This antiterminator offers a binder a patchwork. One side of the site is a helix with acidic side chains set among apolar ones. Next to it, β-strands carry lysines, an aspartate and exposed aliphatic residues, with short loops in between. A binder has to answer charge with opposite charge, bury the greasy patches, and satisfy the exposed backbone, all at once.

The target is a transcriptional antiterminator from Gammaproteobacteria, possibly a single domain of it. The binder is an antibody Fv, a paired heavy and light chain. Structures and outcomes alike were computed, inferred from how a structure prediction model rated each interface, and none was measured.

Target sequence: MMPVQPLSCDLHDYIEIACLYSYALKLTLTDSTVINAVAIDTKTSNKQEFIVVKDVKVESGKPEWTDNEHSLVEIPLKSLDKIEALSLNAKFGVIKF

Starting heavy and light chains: VH: EVQLQQSGPVLVKPGASVKISCKASGYTFTSRLMHWVRQSNGKSLEWIGRIGPRSGRTSYKHNFKDKASLTVDKSSSTAYMELHSLTSEDSAVYYCARGLFDYWGQGTTLTVSS VL: QAVVTQESALTTSPGETVTLTCRSSTGAVTDFNFANWVQEKPDHLFTGLIAGTSNRAPGVPARFSGSLIGDKAALTITGAQTEDEAIYFCALLYNPDFVFGGGTKLTVL

Here is the predicted structure of the unmutated complex.
């Protein structure tokens, strides 16, 4: 089993940017789950880093950590494969993890 | 046990600048965004802006872009708001509030008087 | 420029259910507005109650609930207590800015 690696500083900055501007995102997780959500906050807990999102809509897959339509969802950054900013004039297009 | 401890009340003359601090404890400072809000006349709340404490990047409401400058010092887990070119209309109580507005500082009263 | 409107004042009694509302000048309030509810008790004591329409902050009593009702965000207190006498603010996100309502003074008699 591969050890969990810390994310780079550049990747963390993009997550913070998404939250600062409340981007609509398309998130692809490492288990191939695809969801749409709106970024609202960052979080660190137990040495793990998360993006806090709202309005989660699962496009494919069934992530084990979420099934709540109107709740805030905390997604571990290490579970992200890709995020795509869907908001107009976003400061990034696609970030690969 | 999350606490946001703000600096004490400030009395200044018009035209001055002031810097208000907000020291966070009880959580990892860089894990959450920080908002700043003011309350004028003991009634209305105005959102000023927010800062990402990891990157130092900011987002301001348009009418505060030239009034406020938000910074952080990660080593001391402290957020700062500097207010510029103060007028009597800037007299208010200023608050820091954590990411989802769940925890608030105790407020810093700013009085701008000639 | 968006305006967020709340009732100026409401009166209730201990044990009653009361609902506070939060209206947007731009249209119906949706989950995209990330409605937040914050309580101000005397001497500027602010605490968050609800984030993102319905998510109760840790330690907030279960009698507080958030929802969307019609075109508005709503805070419902089921079985009001005397200590719930406070001013309640909502905040709505108009990406990327938050806008606060004028606050509702709740009196519990």
């Amino acid at each position: 089993m591969m050890p969990v690696q810390p994310l780079s500083c550049d990747l963390h900055d993009y997550i913070e940017i998404a939250c600062l501007y409340s981007y609509a995102l398309k998130l692809t997780l490492t288990d191939s789950t695809v969801i749409n959500a709106v970024a609202i906050d960052t979080k660190t807990s137990n040495k793990q880093e998360f993006i806090v999102v709202k309005d989660v809509k699962v496009e494919s897959g069934k992530p084990e950590w979420t099934d709540n339509e109107h709740s805030l969802v905390e997604i571990p950054l290490k579970s992200l494969d890709k995020i795509e900013a869907l908001s107009l004039n976003a400061k990034f297009g696609v970030i690969k993890f | 046990e999350v606490q946001l401890q703000q600096s004490g009340p400030v009395l200044v003359k018009p035209g001055a600048s002031v810097k208000i601090s907000c020291k966070a404890s009880g959580y990892t400072f860089t894990s959450r965004l920080m908002h700043w809000v003011r309350q004028s006349n003991g009634k209305s709340l105005e959102w000023i802006g927010r800062i990402g404490p990891r990157s130092g990047r900011t987002s301001y409401k348009h009418n505060f872009k030239d009034k406020a400058s938000l910074t952080v010092d990660k080593s001391s887990s402290t957020a700062y708001m500097e207010l510029h070119s103060l007028t009597s209309e800037d007299s208010a109580v200023y608050y820091c509030a954590r990411g989802l507005f769940d925890y608030w500082g105790q407020g810093t009263t700013l009085t701008v008087s000639s | 420029q968006a305006v967020v409107t709340q009732e100026s004042a409401l009166t209730t009694s201990p044990g009653e259910t009361v609902t506070l509302t939060c209206r947007s000048s731009t249209g119906a309030v949706t989950d995209f507005n990330f409605a937040n509810w914050v309580q101000e008790k005397p001497d500027h004591l602010f605490t968050g109650l609800i984030a993102g329409t319905s998510n109760r902050a840790p330690g907030v009593p279960a009698r507080f609930s958030g929802s969307l009702i019609g075109d508005k965000a709503a805070l419902t207190i089921t079985g009001a207590q005397t200590e719930d006498e406070a001013i309640y603010f909502c905040a709505l996100l108009y990406n990327p800015d938050f806008v606060f309502g004028g606050g509702t003074k709740l009196t519990v008699l």

Numbering runs sequentially along each chain. In the starting model, the heavy chain covered the helix and the nearby strand. Its Arg54 met target His12 and Glu16, Arg50 reached the backbone of target Leu20, and Arg32 formed a salt bridge with target Asp41. The light chain covered the other side, with Phe32 and Phe34 against target Val38, Ile40 and Lys54, and Asn95 at target Ser22. Each mutant below was built on the current lead, the best design up to that point.

## Trial 1: light-chain position 95

The first mutant had proline in place of light-chain Asn95, in CDR-L3. If the binder is given this change, it will likely bind the target far better, so the mutant became the current lead.

Asn95 had packed against target Ser22 and used its side chain to hydrogen-bond that residue's backbone. Pro95 kept the packing but could not make the side-chain bond. Elsewhere, heavy-chain Arg50 gained hydrogen bonds to Ser22 and to the backbone of target Cys19, and light-chain Leu93 now packed on Ser22. Proline is more rigid than asparagine, so a steadier loop may have outweighed the lost bond.

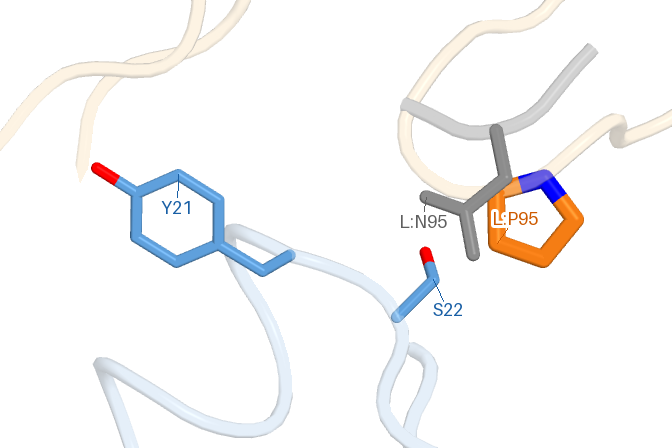
Proline (orange) in place of light-chain Asn95 (gray), beside target Tyr21 and Ser22 (blue). Dashes in these pictures mark polar contacts in a single prediction; only those that persist from model to model count as bonds in the text.

## Trial 2: heavy-chain positions 52 and 57

This mutant carried two changes in CDR-H2: alanine in place of heavy-chain Gly52 and leucine in place of heavy-chain Arg57. In silico, the double variant's affinity improved over the current lead, and both changes were carried forward.

Gly52 had made only marginal contact with target Glu16 and Leu20, whereas Ala52 packed on both. Arg57 had rested on target Ile17; Leu57 kept that contact and added target Asp13. Nearby, Arg54 exchanged a backbone hydrogen bond to Glu16 for a side-chain salt bridge with it. A likely reason for the gain is the extra apolar surface against Leu20 and Ile17, but the pair was tested together, so neither change can claim the credit.

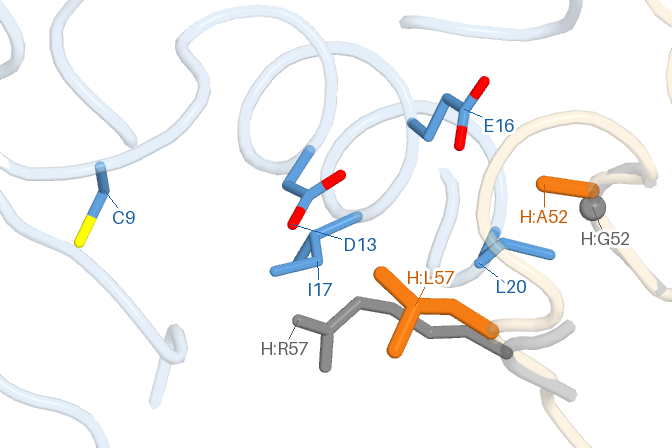
Leucine in place of heavy-chain Arg57 and alanine in place of Gly52, near target Cys9, Asp13, Glu16, Ile17 and Leu20.

## Trial 3: light-chain position 98

Here tyrosine took the place of light-chain Phe98, near the end of CDR-L3. Once this variant is adopted, the binder is predicted to bind the target as before, and the current lead stayed in place.

Phe98 had no lasting contact with the target. Tyr98 came only within glancing distance of target Ile40. Ile40 is aliphatic and its side chain has nothing to pair with a tyrosine hydroxyl, which probably explains why the added polar group brought no benefit.

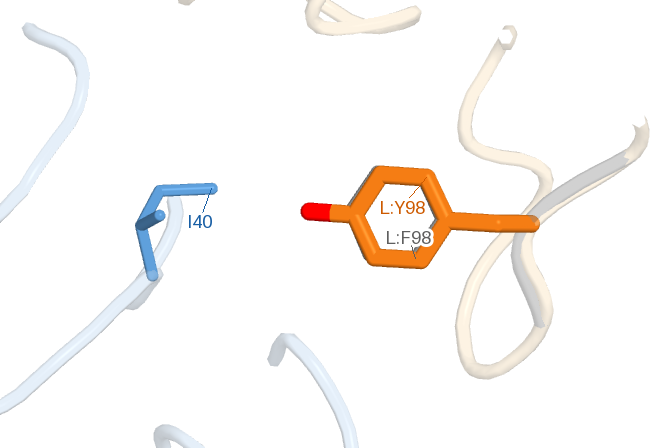
Tyrosine in place of light-chain Phe98, with target Ile40.

## Trial 4: light-chain positions 57 and 98

This mutant combined serine in place of light-chain Ala57, in CDR-L2, with tyrosine in place of light-chain Phe98. Computationally, the binder carrying both changes bound comparably to the current lead, which was retained.

Neither Ala57 nor Ser57 touched the target, and Tyr98 again only grazed target Ile40. Heavy-chain Leu33 lost its packing on target Leu20, yet the prediction barely moved. With so little contact at either changed position, a neutral result is unsurprising.

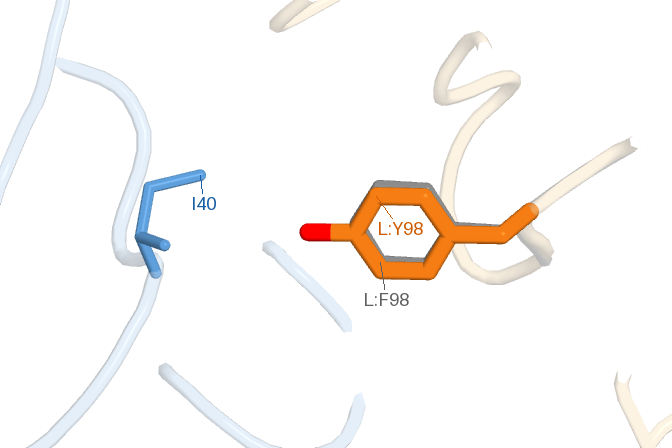
Tyrosine in place of light-chain Phe98, from the mutant that also changed Ala57, with target Ile40.

## Trial 5: light-chain position 57

Next came serine in place of light-chain Ala57 on its own. Model output for this change: unaltered binding to the target. The current lead did not change.

Position 57 lay outside the contact area with either residue. Light-chain Phe32 did pick up packing on target Asp55, but without any predicted gain. Alanine and serine are both small, and away from the target the added hydroxyl probably had little to act on.

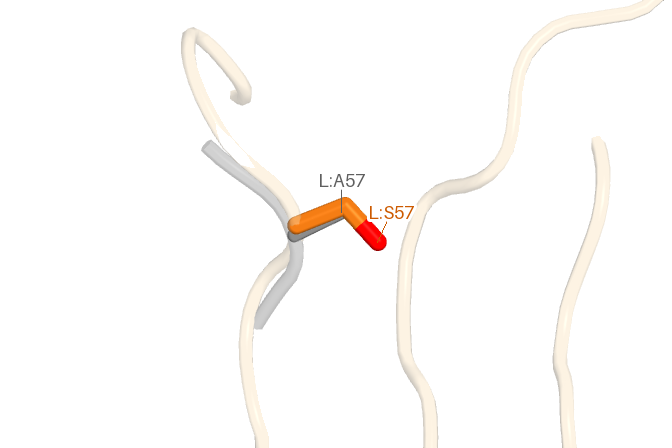
Serine in place of light-chain Ala57, where no target residue is close enough to be drawn.

## Trial 6: light-chain position 52

Isoleucine replaced light-chain Gly52, in CDR-L2. If the binder is given this change, it will likely bind the target far worse, so it was not kept.

Gly52 had used its backbone to hydrogen-bond target Lys54. Ile52 lost that bond, although its side chain packed on target Ile40, Lys54 and Leu72. The surroundings shifted too: light-chain Phe34 no longer packed on Leu72, and Pro95 came away from target Ser22. The bulk of isoleucine, where glycine has no side chain at all, probably disturbed a close fit. More apolar contact did not compensate.

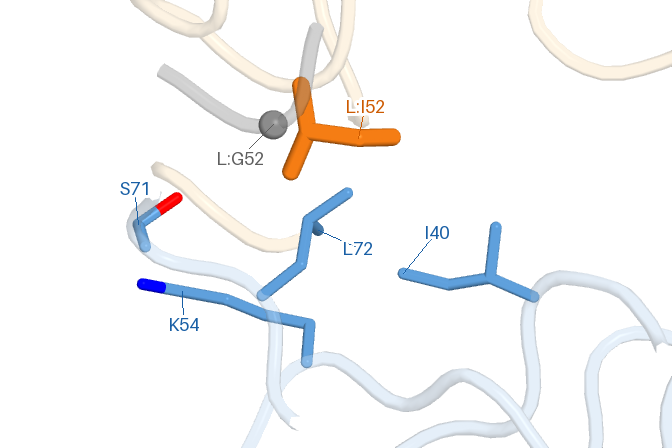
Isoleucine in place of light-chain Gly52, near target Ile40, Lys54, Ser71 and Leu72.

## Trial 7: heavy-chain position 32

In this mutant, histidine stood in place of heavy-chain Arg32, in CDR-H1. In silico, the variant's affinity was on par with the current lead, which stayed as it was.

Arg32 had formed a salt bridge with target Asp41 while sitting close to the like-charged target Lys43. His32 hydrogen-bonded Asp41 instead, added a side-chain bond to the backbone of target Thr42, and still packed on Lys43. Losing the salt bridge may have been offset by the new hydrogen bond and by less repulsion from the lysine.

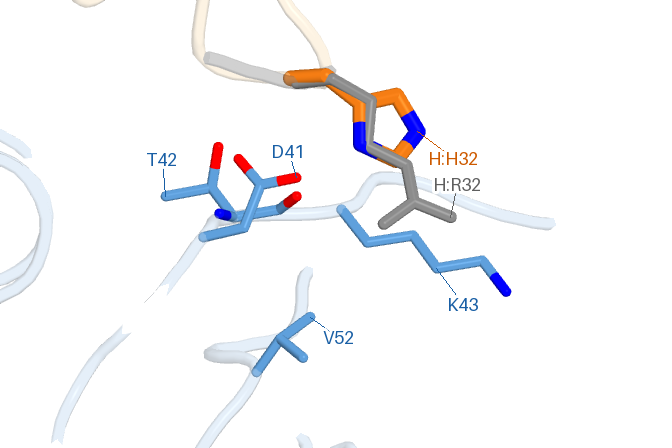
Histidine in place of heavy-chain Arg32, near target Asp41, Thr42, Lys43 and Val52.

## Trial 8: heavy-chain position 32 and light-chain position 31

The same histidine in place of heavy-chain Arg32 was now joined by asparagine in place of light-chain Asp31, in CDR-L1. Once this double variant is adopted, the binder is predicted to bind the target more loosely, and it was set aside.

His32 made the same contacts as before. Asp31 had packed on target Lys54 and Asp55, while Asn31 kept only Lys54. Since the histidine alone had been neutral, suspicion falls on the asparagine, at least in this combination. Asparagine lacks the negative charge that suits a lysine, and that may have cost more than was gained by easing the repulsion from Asp55.

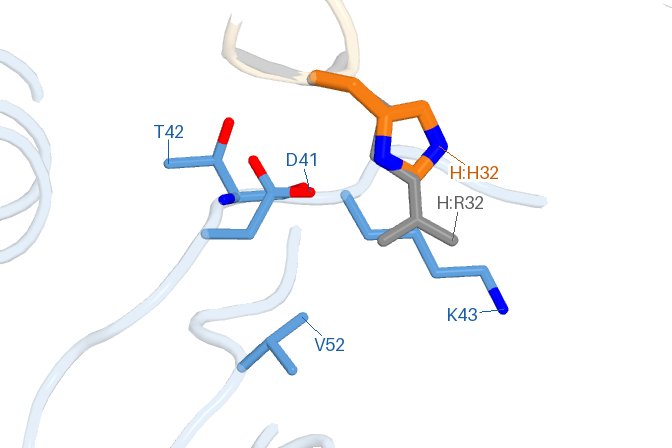
Histidine in place of heavy-chain Arg32, from the mutant that also changed light-chain Asp31, near target Asp41, Thr42, Lys43 and Val52.

## Trial 9: light-chain positions 34 and 95

Threonine replaced light-chain Phe34, in CDR-L1, and asparagine returned in place of light-chain Pro95. Computationally, the binder carrying both changes bound far less favorably than the current lead, which was kept.

Phe34 had packed on target Ile40, Lys54 and Leu72; the smaller Thr34 lost Leu72. Asn95 regained its side-chain hydrogen bond to the backbone of target Ser22, yet that did not rescue the mutant. Undoing the proline probably accounts for part of the loss, given the first trial. The smaller apolar surface of threonine may account for more, but its share was not isolated.

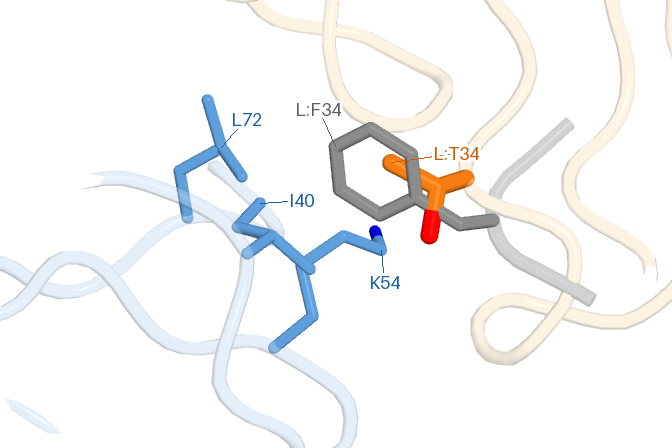
Threonine in place of light-chain Phe34, near target Ile40, Lys54 and Leu72.

## Trial 10: heavy-chain position 31

Tyrosine was placed at heavy-chain Ser31, in CDR-H1. Model output for this change: impaired binding to the target. Serine therefore stayed in the current lead.

Ser31 bonded through its backbone to target Thr42 and Lys43 and packed on target Thr44. Tyr31 kept every one of those contacts, so they do not explain the decline. All that can be said is that the large aromatic ring earned no new contact in return for its size.

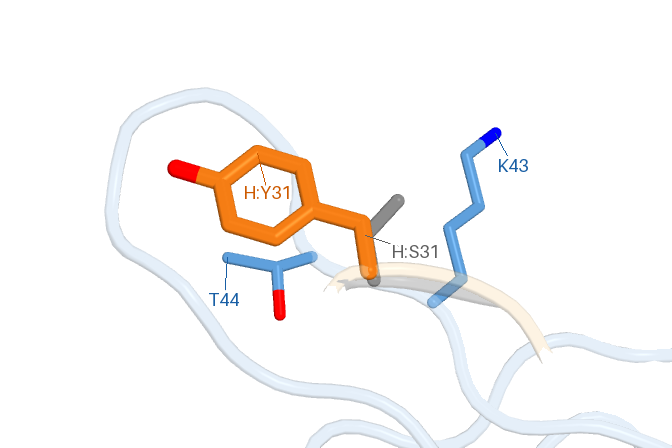
Tyrosine in place of heavy-chain Ser31, near target Lys43 and Thr44.

## Trial 11: heavy-chain position 50 and light-chain position 93

This mutant paired methionine in place of heavy-chain Arg50, in CDR-H2, with isoleucine in place of light-chain Leu93, in CDR-L3. If the binder is given both changes, it will likely bind the target far worse, and neither was carried forward.

Arg50 had hydrogen-bonded target Ser22 and the backbones of target Cys19 and Leu20. Met50 kept only its packing on Leu20. Ile93 loosened the contact that Leu93 had made with Ser22. Methionine cannot replace arginine's side-chain hydrogen bonds, a probable source of the loss, though the isoleucine may have contributed.

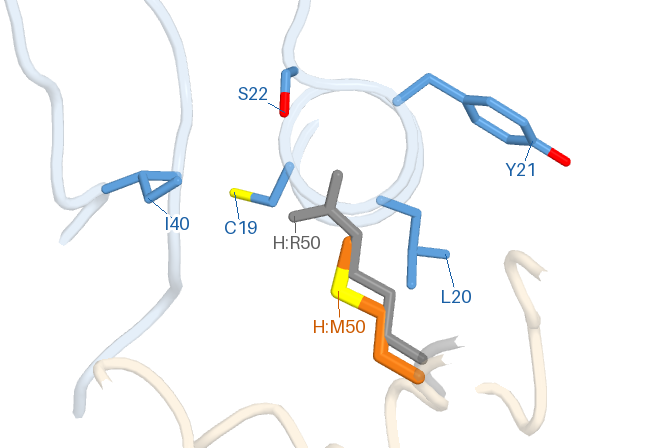
Methionine in place of heavy-chain Arg50, near target Cys19, Leu20, Tyr21, Ser22 and Ile40.

## Trial 12: heavy-chain position 31 and light-chain position 54

Tyrosine in place of heavy-chain Ser31 was tried again, now with phenylalanine in place of light-chain Ser54, in CDR-L2. In silico, the double variant's affinity declined relative to the current lead, which remained unchanged.

Tyr31 again preserved the backbone bonds to target Thr42 and Lys43. Ser54 had no lasting contact in the lead, while Phe54 packed on target Glu69. An apolar ring offers little to a charged carboxylate, so that contact was probably worth little. The tyrosine had already been unfavorable alone, and the phenylalanine's own effect remains unknown.

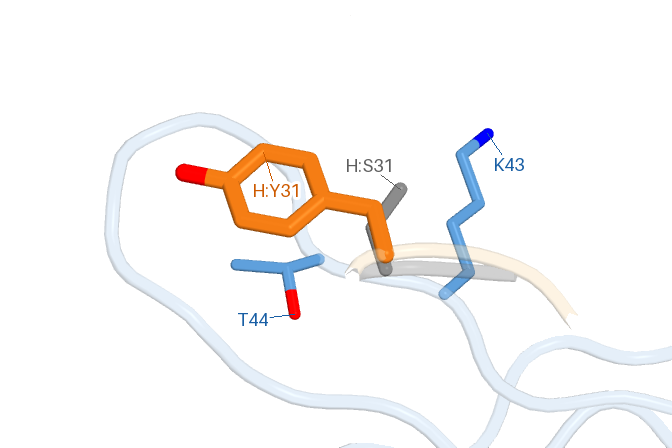
Tyrosine in place of heavy-chain Ser31, from the mutant that also changed light-chain Ser54, near target Lys43 and Thr44.

## Trial 13: heavy-chain position 54

Leucine took the place of heavy-chain Arg54, in CDR-H2. Once this variant is adopted, the binder is predicted to bind the target far more loosely, so arginine was retained.

In the lead, Arg54 formed salt bridges with target Asp10, Asp13 and Glu16 and packed on target His12. Leu54 kept only the His12 contact. This was a single change, so the loss belongs to it, and the likely reason is simple: an uncharged side chain cannot answer three acidic ones.

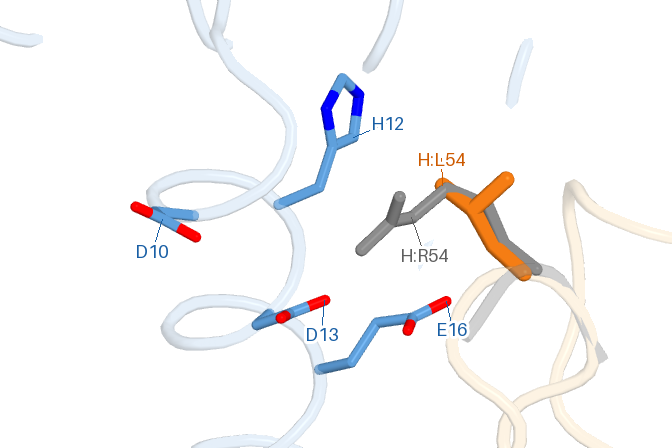
Leucine in place of heavy-chain Arg54, near target Asp10, His12, Asp13 and Glu16.

## Trial 14: heavy-chain positions 31 and 99

Glutamate replaced heavy-chain Ser31, and tyrosine replaced heavy-chain Gly99, in CDR-H3. Computationally, the binder carrying both changes bound far less favorably than the current lead, which was kept.

Glu31 lost the backbone bonds to target Thr42 and Lys43 and was left with marginal contact there. Despite its opposite charge, it formed no salt bridge with Lys43. Tyr99 packed on target Asp41, which Gly99 had scarcely met. The lost backbone bonds probably mattered, but the two changes cannot be separated.

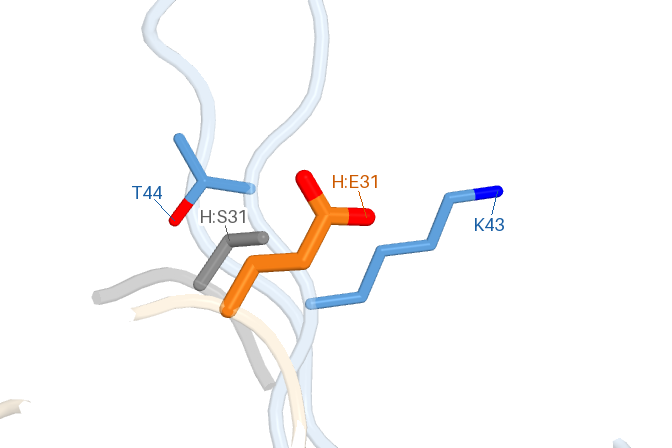
Glutamate in place of heavy-chain Ser31, from the mutant that also changed Gly99, near target Lys43 and Thr44.

## Trial 15: heavy-chain positions 33 and 52

The last mutant had isoleucine in place of heavy-chain Leu33 and methionine in place of heavy-chain Ala52. Model output for this pair: strongly impaired binding to the target. The current lead stood.

Ile33 kept its contacts with target Cys19 and Asp41 but lost target Leu20. Met52 touched the same residues as Ala52, target Glu16 and Leu20, so its greater length brought no new partner. Nearby, Leu57 lost target Asp13, and Thr58 lost its backbone bond to target Tyr21. The larger methionine may have crowded this packed region, though the isoleucine could share the blame.

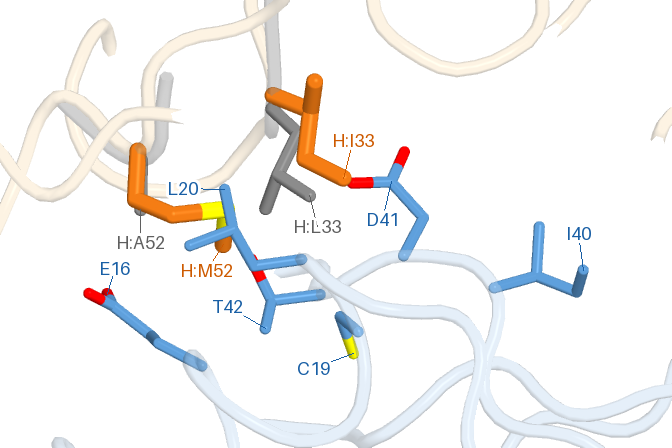
Isoleucine in place of heavy-chain Leu33 and methionine in place of Ala52, near target Glu16, Cys19, Leu20, Ile40, Asp41 and Thr42.

## The final design

The best design overall was the one that emerged from the second trial, with light-chain Pro95 and heavy-chain Ala52 and Leu57. It was predicted to bind far better than the starting antibody.

Final heavy and light chains: VH: EVQLQQSGPVLVKPGASVKISCKASGYTFTSRLMHWVRQSNGKSLEWIGRIAPRSGLTSYKHNFKDKASLTVDKSSSTAYMELHSLTSEDSAVYYCARGLFDYWGQGTTLTVSS VL: QAVVTQESALTTSPGETVTLTCRSSTGAVTDFNFANWVQEKPDHLFTGLIAGTSNRAPGVPARFSGSLIGDKAALTITGAQTEDEAIYFCALLYPPDFVFGGGTKLTVL

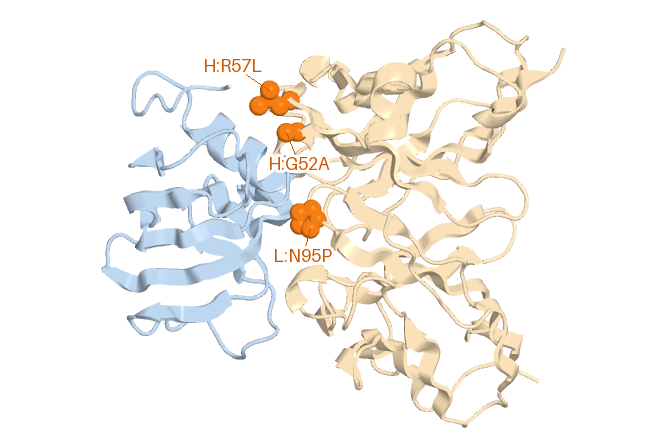
The whole final complex, with the target in pale blue, the binder in pale orange and the side chains that differ from the start as orange spheres.

## What this target wants from a binder

Against the acidic helix, the predictions favor a positive charge at heavy-chain position 54, where arginine answers Asp10, Asp13 and Glu16. Beside it, they favor the pairing of a small alanine at 52 with an apolar leucine at 57. At heavy-chain 50, a side chain able to hydrogen-bond Ser22 and the nearby backbone looks valuable, though arginine there was only tested alongside another change.

Along the strand, heavy-chain 31 is best left as serine, whose backbone pairs with Thr42 and Lys43; tyrosine and glutamate both fared worse, the latter only in combination. Position 32 needs a polar partner for Asp41, and arginine and histidine appear interchangeable.

On the light chain, the predictions favor proline at 95 and glycine at 52, where a bulky side chain was costly. An aromatic residue at 34 and an acidic one at 31 look worth keeping, with less certainty because neither was tested alone. Positions 57 and 98 tolerated the conservative changes tried and offer little leverage.

The thing to avoid is judging a change by added contact alone. Isoleucine at light-chain 52 touched more of the target and was still predicted to bind far worse.